# A minibinder against 2'-5' RNA ligase

The binder covers a surface of 2'-5' RNA ligase formed by strands, a helix and nearby loops, where arginines lie beside hydrophobic side chains.

Target: MELVCSPGLEVAVRAVWGRLAAAGLPSLARNIHPTNRPHLTLAAVDEFPPGVEHRLTDLFETALPVPVTLDRVVVLDGSAPLVWLVRPTPALTALHAAVWDVLAEADGHRPWHAPDAWVPHLSLALRFRNADLRVARAVAGGQRPTGDFDAARSYDGTDRTVTPLTRRG

Starting binder, 80 residues: GLLVLDTKTFKYYDPKDKKEYTVDIDIDIYYDKDTKLYDIYVSVYIEGKGDLGMIFLKAKTLELAKELGDLYADLIEKMF

Backbone model:
């Protein structure tokens, strides 16, 4: 499950993707697949149990839009993504916990998506070298823009498809 | 990888601007496998004004890295 950005915020994130690519650094701008856009991952599971997709759609219709403030750029542990951190506001934290509860019976949970371990972020690049972080921060520009998460979707990595989890308005 | 992700936040009133600002001092600590040292980033951000700068340090232990990060954050706060 993923949240996607309001238009102004998406433009700001894509601009950073572009500057990273222009500087010769790894960047998600190089992923040309039609489903590629700035997003925050709430959780991942193998498949939705019966009725879960409907419950998520109802949840998001009530909870979105959620205000967003971006924080600093870091490289996270594990697969070493370069990310723009998202400040964990009460509204975002509550939404994440609610999604986790709806998915309680699902299989294939990631331990780093549990409420006590989750670090909210937008990915900028994958497999990023720590040695390049000082340059990456300079290229990103030190800005901390605001906006909203205004829609939700599920992404199926097997066939690279997207299913909306929000009604249009 | 990334071991510490911390922020010290305080309010600062600037009498010239007649405004209160929120200041974030960020402490990020990484372990560098190549050097076998801990990399410490201490950065300062003022809401509404932007990034003021960053201090980069190295330490041999995580405990020393945390102490240096906190020390430099406290010193920076006293400069305001």
């Amino acid at each position: 499950m993923e949240l996607v950005c309001s238009p102004g915020l998406e433009v700001a994130v894509r601009a950073v993707w572009g500057r990273l690519a222009a500087a010769g650094l790894p960047s998600l701008a190089r992923n040309i697949h039609p489903t590629n856009r700035p997003h925050l991952t709430l959780a991942a599971v193998d498949e939705f149990p019966p009725g879960v997709e409907h419950r998520l759609t109802d949840l998001f219709e009530t909870a979105l839009p959620v205000p967003v403030t971006l924080d600093r750029v870091v490289v996270l542990d594990g697969s070493a993504p370069l990310v723009w951190l998202v400040r964990p506001t009460p509204a975002l934290t509550a939404l994440h916990a609610a999604v986790w509860d709806v998915l309680a019976e699902a299989d294939g949970h990631r331990p780093w998506h549990a409420p006590d371990a989750w670090v909210p972020h937008l990915s900028l690049a994958l497999r990023f070298r720590n040695a390049d972080l000082r340059v990456a921060r300079a290229v990103a520009g030190g800005q901390r823009p605001t906006g909203d998460f205004d829609a939700a979707r599920s992404y199926d990595g097997t066939d690279r498809t997207v299913t909306p989890l929000t009604r249009r308005g | 990888g990334l071991l510490v992700l911390d922020t010290k936040t305080f309010k600062y009133y600037d009498p010239k601007d007649k405004k209160e600002y929120t200041v974030d001092i960020d402490i990020d600590i990484y372990y560098d496998k190549d050097t076998k040292l801990y990399d410490i980033y201490v950065s300062v951000y003022i809401e509404g004004k932007g990034d003021l700068g960053m201090i980069f340090l190295k330490a041999k232990t995580l405990e020393l890295a945390k102490e240096l990060g906190d020390l430099y954050a406290d010193l920076i706060e006293k400069m305001f």

Every structure and outcome here is computed, and nothing has been measured. Each step makes replacements in the template, the best design so far. Target residues are marked as such, and all others are the binder's.

## The hydrophobic patch and its neighbours

Q: Asp6 makes a backbone hydrogen bond to target Arg72, and Tyr41 rests against target Leu133 and Arg134. Is the D6W, Y41Q variant predicted to bind better or worse than the template?

A: Far worse; predicted binding drops sharply, and no reliable pose emerges. Lost aromatic packing or tryptophan's bulk could be responsible.

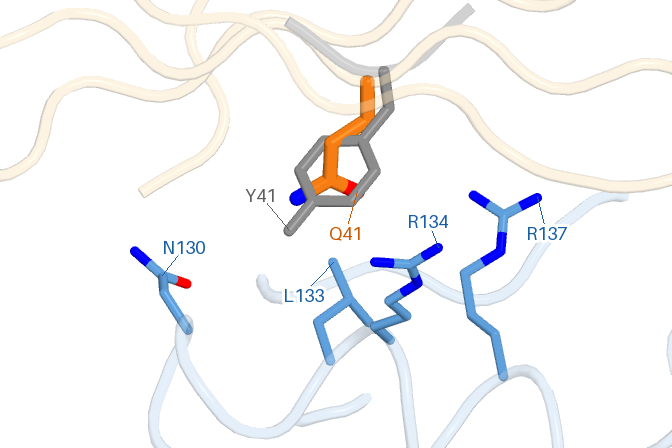
Y41Q near target Asn130, Leu133, Arg134 and Arg137, with the old side chain gray, the new orange and the target's residues blue. Here and below, any dashes link polar atoms that lie close in one sampled model; the text follows the consensus of the predictions, so the two can differ.

Q: Leu5 nestles against target Arg72 and Leu85. Is L5V expected to keep, gain or lose binding?

A: It is expected to lose binding. Its placement is uncertain, but the shorter, beta-branched valine probably fits this spot less well.

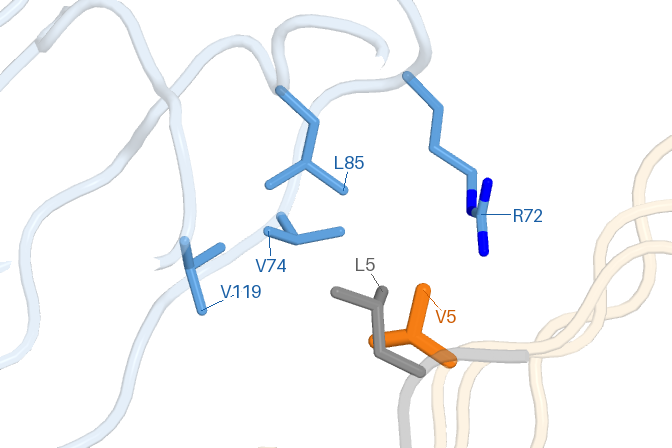
L5V near target Arg72, Val74, Leu85 and Val119.

Q: Tyr30 contacts target Val75 and Leu133 and hydrogen-bonds to that valine's backbone. Does Y30F, together with L5V, weaken or strengthen the grip?

A: It greatly weakens the predicted grip, leaving no dependable pose. The drop exceeds that of L5V alone, suggesting that phenylalanine, with no polar group, adds its own cost.

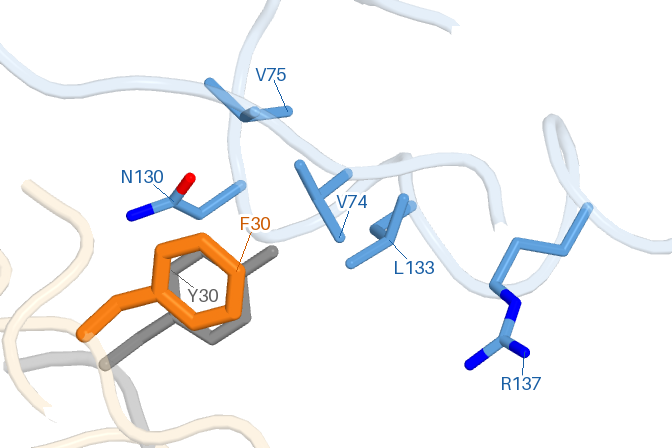
Y30F near target Val74, Val75, Asn130, Leu133 and Arg137.

Q: L5H and Y30E replace the same two packing residues. What is the call: keep, cut or indifferent?

A: Cut; computed binding worsens greatly, and the binder cannot be placed with confidence. A polar ring and a carboxylate may together suit this greasy patch poorly.

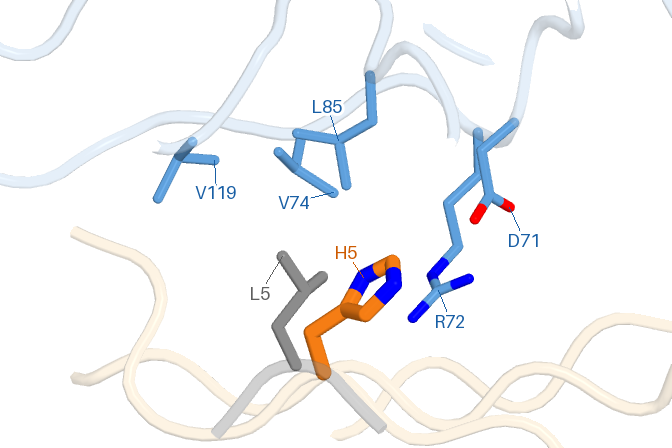
L5H near target Asp71, Arg72, Val74, Leu85 and Val119.

Q: Tyr30 lies against target Val75 and Leu133, while Ser43 has no lasting contact. Does Y30H with S43Q improve binding, or is it a liability?

A: It improves predicted binding and becomes the template. His30 contacts target Val74 and Leu133, and Gln43 grazes target Arg137 and Arg144. Backbone hydrogen bonds now link Ile27 to target Arg72 and Tyr41 to target Arg134, though Asp24 loses its salt bridge to target Arg144. The smaller ring may let the strand settle closer, but this step cannot separate the replacements.

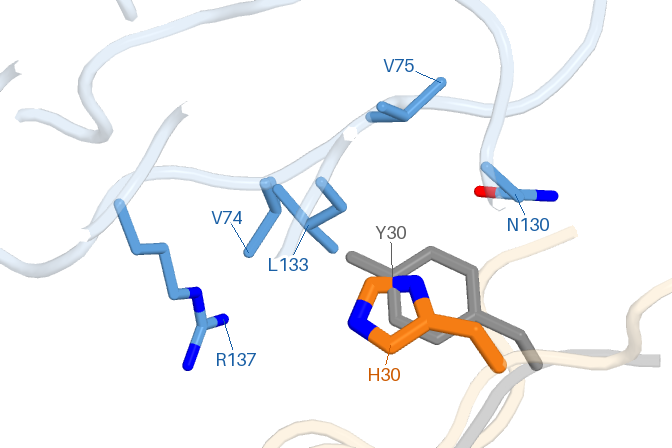
Y30H near target Val74, Val75, Asn130, Leu133 and Arg137.

## Along the target's strands and loops

Q: Leu2 makes a backbone hydrogen bond to target Asp77. Asp26, though near target Asp71, forms salt bridges with target Arg72, Arg87 and Arg144. Does L2M with D26L weaken the interaction?

A: Yes, the modelled interaction weakens greatly. Met2 touches target Val74 and Leu26 touches target Arg72, but leucine cannot pair with the arginines' charges, which is the likelier cost.

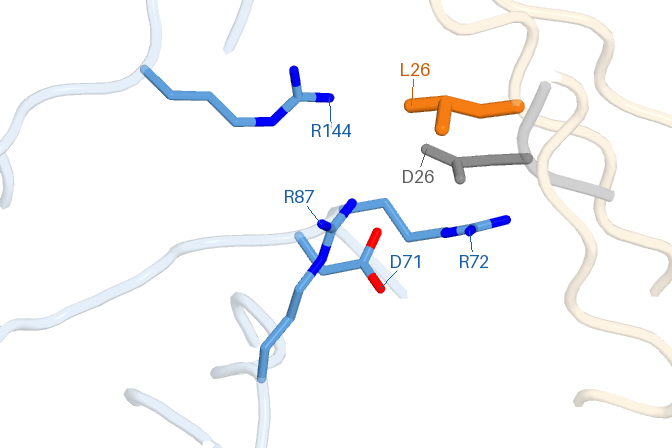
D26L near target Asp71, Arg72, Arg87 and Arg144.

Q: Ile27 and Tyr31 make backbone hydrogen bonds to target Arg72 and Asn130, respectively. Should the I27W, Y31T variant bind better or worse than the template?

A: Neither; the prediction is about the same, so the template stays. Both bonds persist, presumably because they do not need these side chains. Leu2 also gains a backbone bond with target Val75.

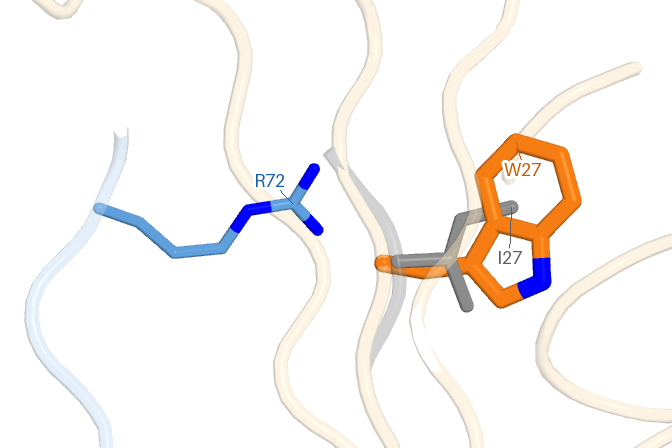
I27W near target Arg72.

Q: His30 sits against target Val74 and Leu133, and Lys49 brushes target Gln143. Is H30R with K49L expected to keep, gain or lose binding?

A: It is expected to lose heavily, and yields no trustworthy pose. A long, positive side chain may be unwelcome on a hydrophobic patch bordered by arginines, although K49L could contribute.

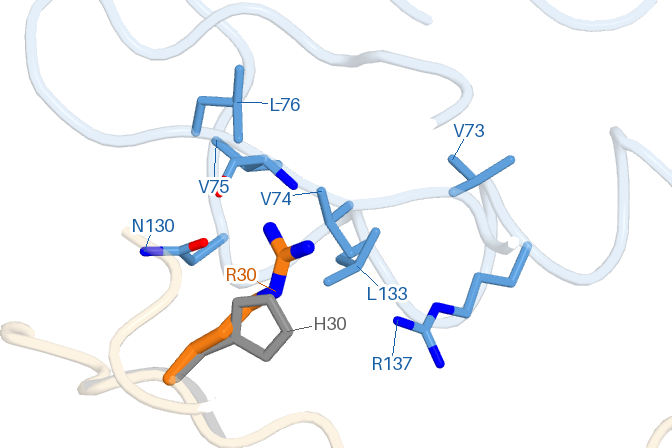
H30R, laid onto the template's pose, near target Val73, Val74, Val75, Leu76, Asn130, Leu133 and Arg137.

Q: Leu3 makes no consistent contact with the target. Does L3V weaken or strengthen the grip?

A: It strengthens the predicted grip and joins the template. Val3 makes no lasting contact either, but Leu2 gains a backbone-to-backbone hydrogen bond with target Val75. Valine favors strands and may steady this one. That bond also appears with I27W and Y31T without benefit, so it is an incomplete explanation.

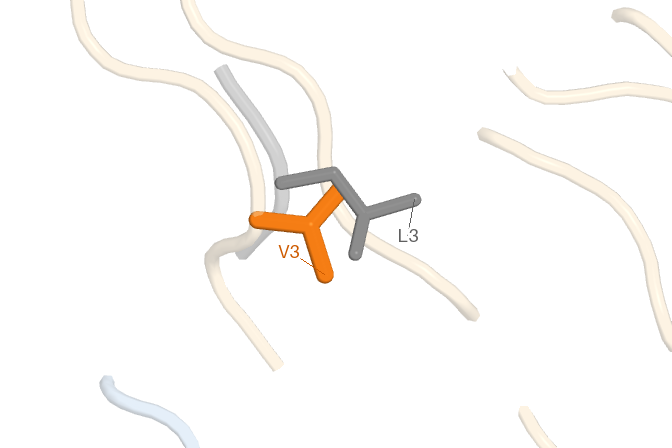
L3V, with no target residue close enough to draw.

## Facing the target's helix

Q: Leu5 contacts target Arg72 and Leu85. Tyr41 covers target Leu133, Arg134 and Arg137, and hydrogen-bonds to the helix backbone. Keep, cut or indifferent on L5I with Y41A?

A: Cut; predicted binding worsens. Ile5 loses target Leu85, and Ala41 only skims target Arg137. Met54 now meets that arginine, while Asp28 loses its salt bridge to target Arg72. Reduced packing at either replaced position could explain the decline.

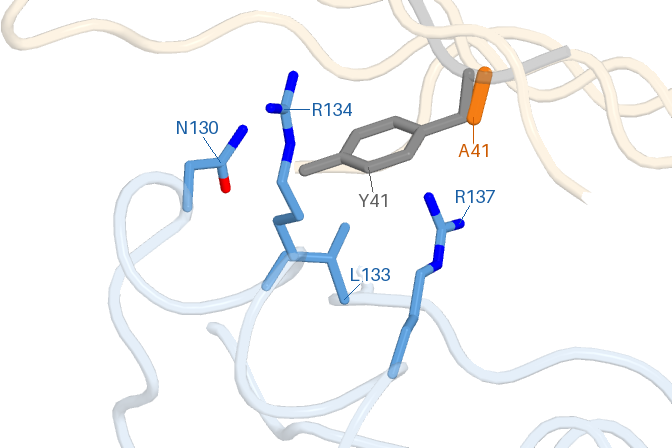
Y41A near target Asn130, Leu133, Arg134 and Arg137.

Q: Met54 scarcely reaches target Arg137, and Phe56 leans on target Arg134. Is M54W with F56D an improvement or a liability?

A: It is a predicted liability. Trp54 lies against target Arg137, Asp56 forms a salt bridge with target Arg134, and Gln43 hydrogen-bonds to target Arg144. However, Tyr41 loses its packing and hydrogen bond with target Arg134. Aromatic cover may serve this arginine better than an exposed charge pair.

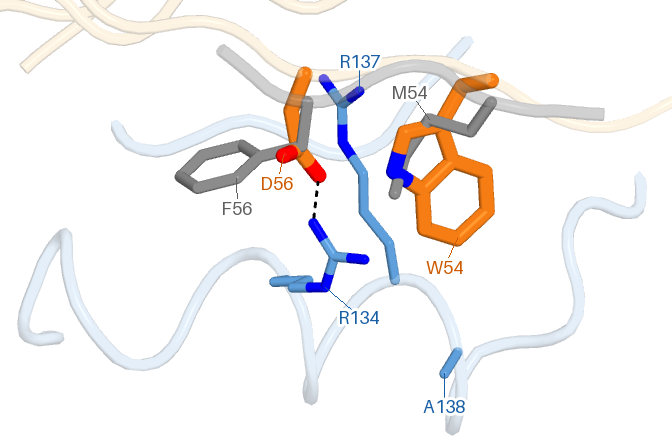
M54W and F56D near target Arg134, Arg137 and Ala138.

## The rim and the central patch

Q: Gly48, in a loop, has no lasting contact. Asp51 touches target Gly142, pairs with its backbone and forms a salt bridge with target Arg144. Does G48E with D51E weaken the interaction?

A: No, the modelled interaction tightens, and both replacements enter the template. Glu48 has no steady partner, while Glu51 keeps the contacts with target Gly142 but loses the salt bridge. The contacts do not explain the gain.

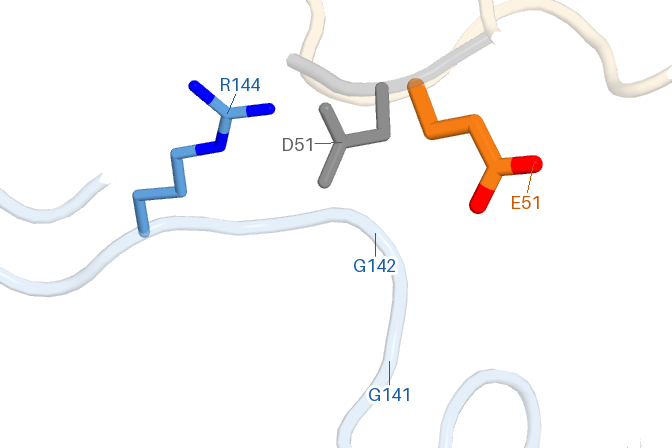
D51E near target Gly141, Gly142 and Arg144.

Q: His30 now contacts target Val74, Val75 and Leu133 and hydrogen-bonds to the backbone of target Val75. Should the reversal H30Y bind better or worse?

A: Far worse; predicted binding falls steeply. Tyr30 keeps the hydrogen bond but loses target Val74. Gln43 gains a bond to target Arg144, yet the backbone bonds of Leu2 and Ile27 disappear, as does Asp32's contact with target Asn130. This isolates histidine's value and suggests that the larger ring disturbs the strands' fit.

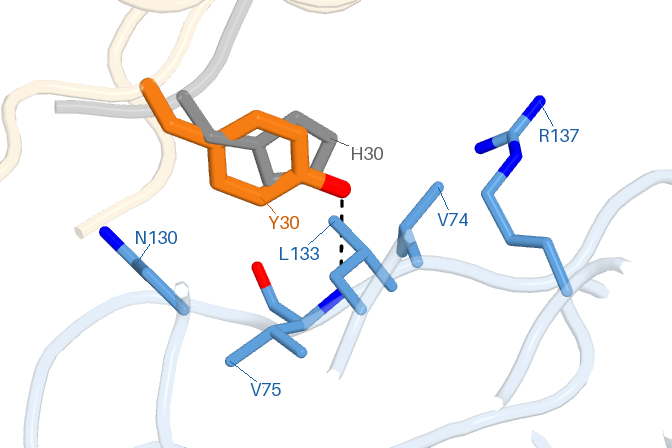
H30Y near target Val74, Val75, Asn130, Leu133 and Arg137.

Q: Asp39 just brushes target Asn130. Is D39K expected to keep, gain or lose binding?

A: It is expected to lose binding. Lys39 finds no regular partner, although Gln43 gains a hydrogen bond to target Arg144. The arginine-rich surface may disfavor added positive charge even without contact.

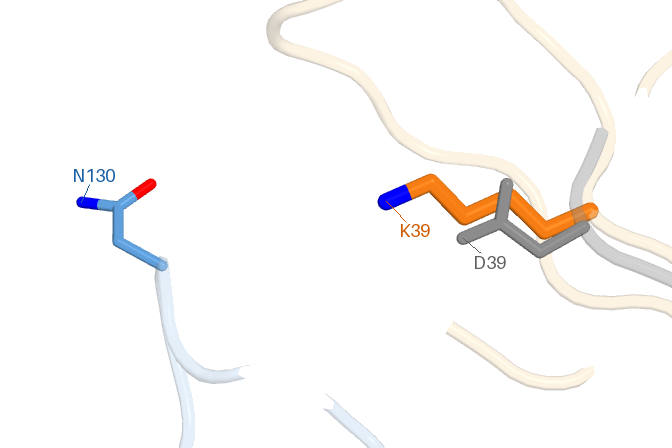
D39K near target Asn130.

## Beside target Arg144

Q: Tyr45 lies against target Arg144. Does Y45F weaken or strengthen the grip?

A: Neither; the computed grip is essentially unchanged, and the template stays. Phe45 keeps the contact, so the hydroxyl appears dispensable.

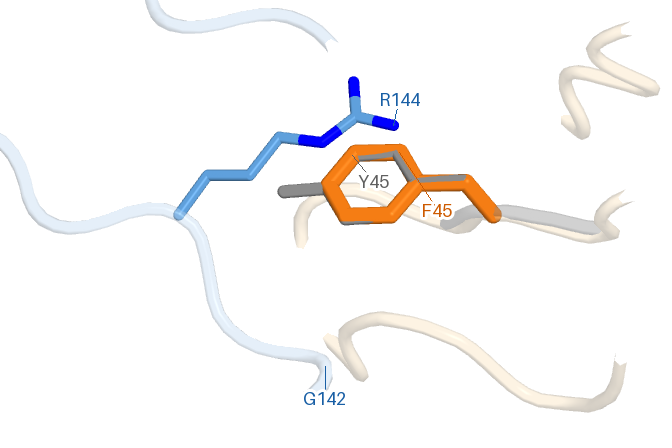
Y45F near target Gly142 and Arg144.

Q: Y45E replaces that same ring on target Arg144 with an acid. Keep, cut or indifferent?

A: Cut; predicted binding worsens greatly. Glu45 still touches target Arg144, and both it and Glu51 form salt bridges there. Since phenylalanine is tolerated, the ring probably offers packing that charge cannot replace.

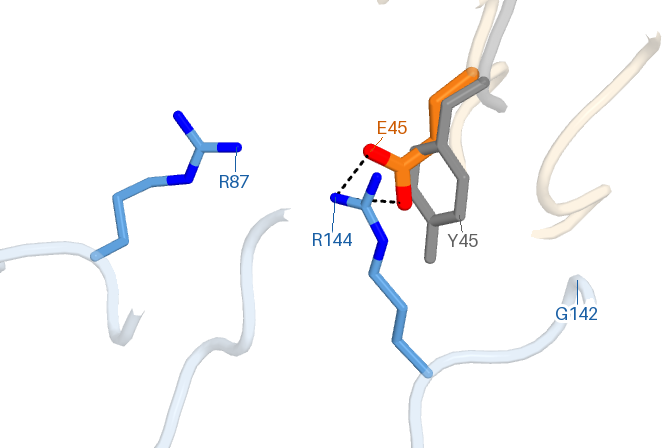
Y45E near target Arg87, Gly142 and Arg144.

## The whole interface

The best design carries L3V, Y30H, S43Q, G48E and D51E. It has a confidently modelled interface and is predicted to bind far better than the start.

Final binder: GLVVLDTKTFKYYDPKDKKEYTVDIDIDIHYDKDTKLYDIYVQVYIEEKGELGMIFLKAKTLELAKELGDLYADLIEKMF

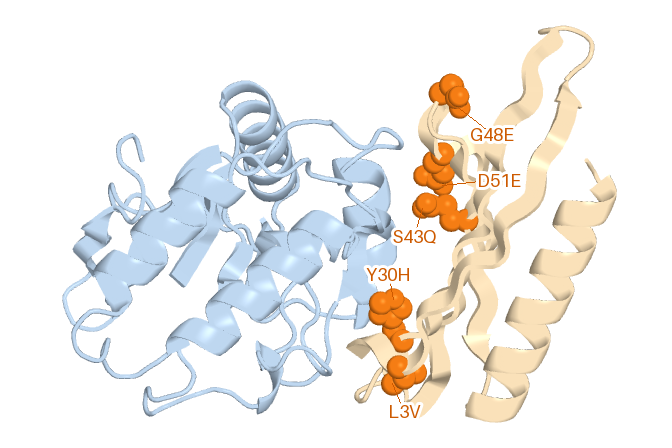
The final complex, target pale blue and binder pale orange, with side chains that differ from the start as orange spheres.

On the hydrophobic patch, the predictions favor leucine at position 5 and compact histidine at 30. They favor valine at 3, and backbone bonds from Leu2, Ile27 and Glu51 accompany the best fit. The target's arginines appear to want both acids and rings: Asp26 and Asp28 around target Arg72, Tyr41 and Phe56 over target Arg134, and tyrosine or phenylalanine at 45 against target Arg144.

The predictions disfavor valine at 5, tyrosine in place of His30, lysine at 39 and glutamate at 45. Paired replacements also caution against removing Asp26's charge or the rings at 41 and 56, even in exchange for a new salt bridge.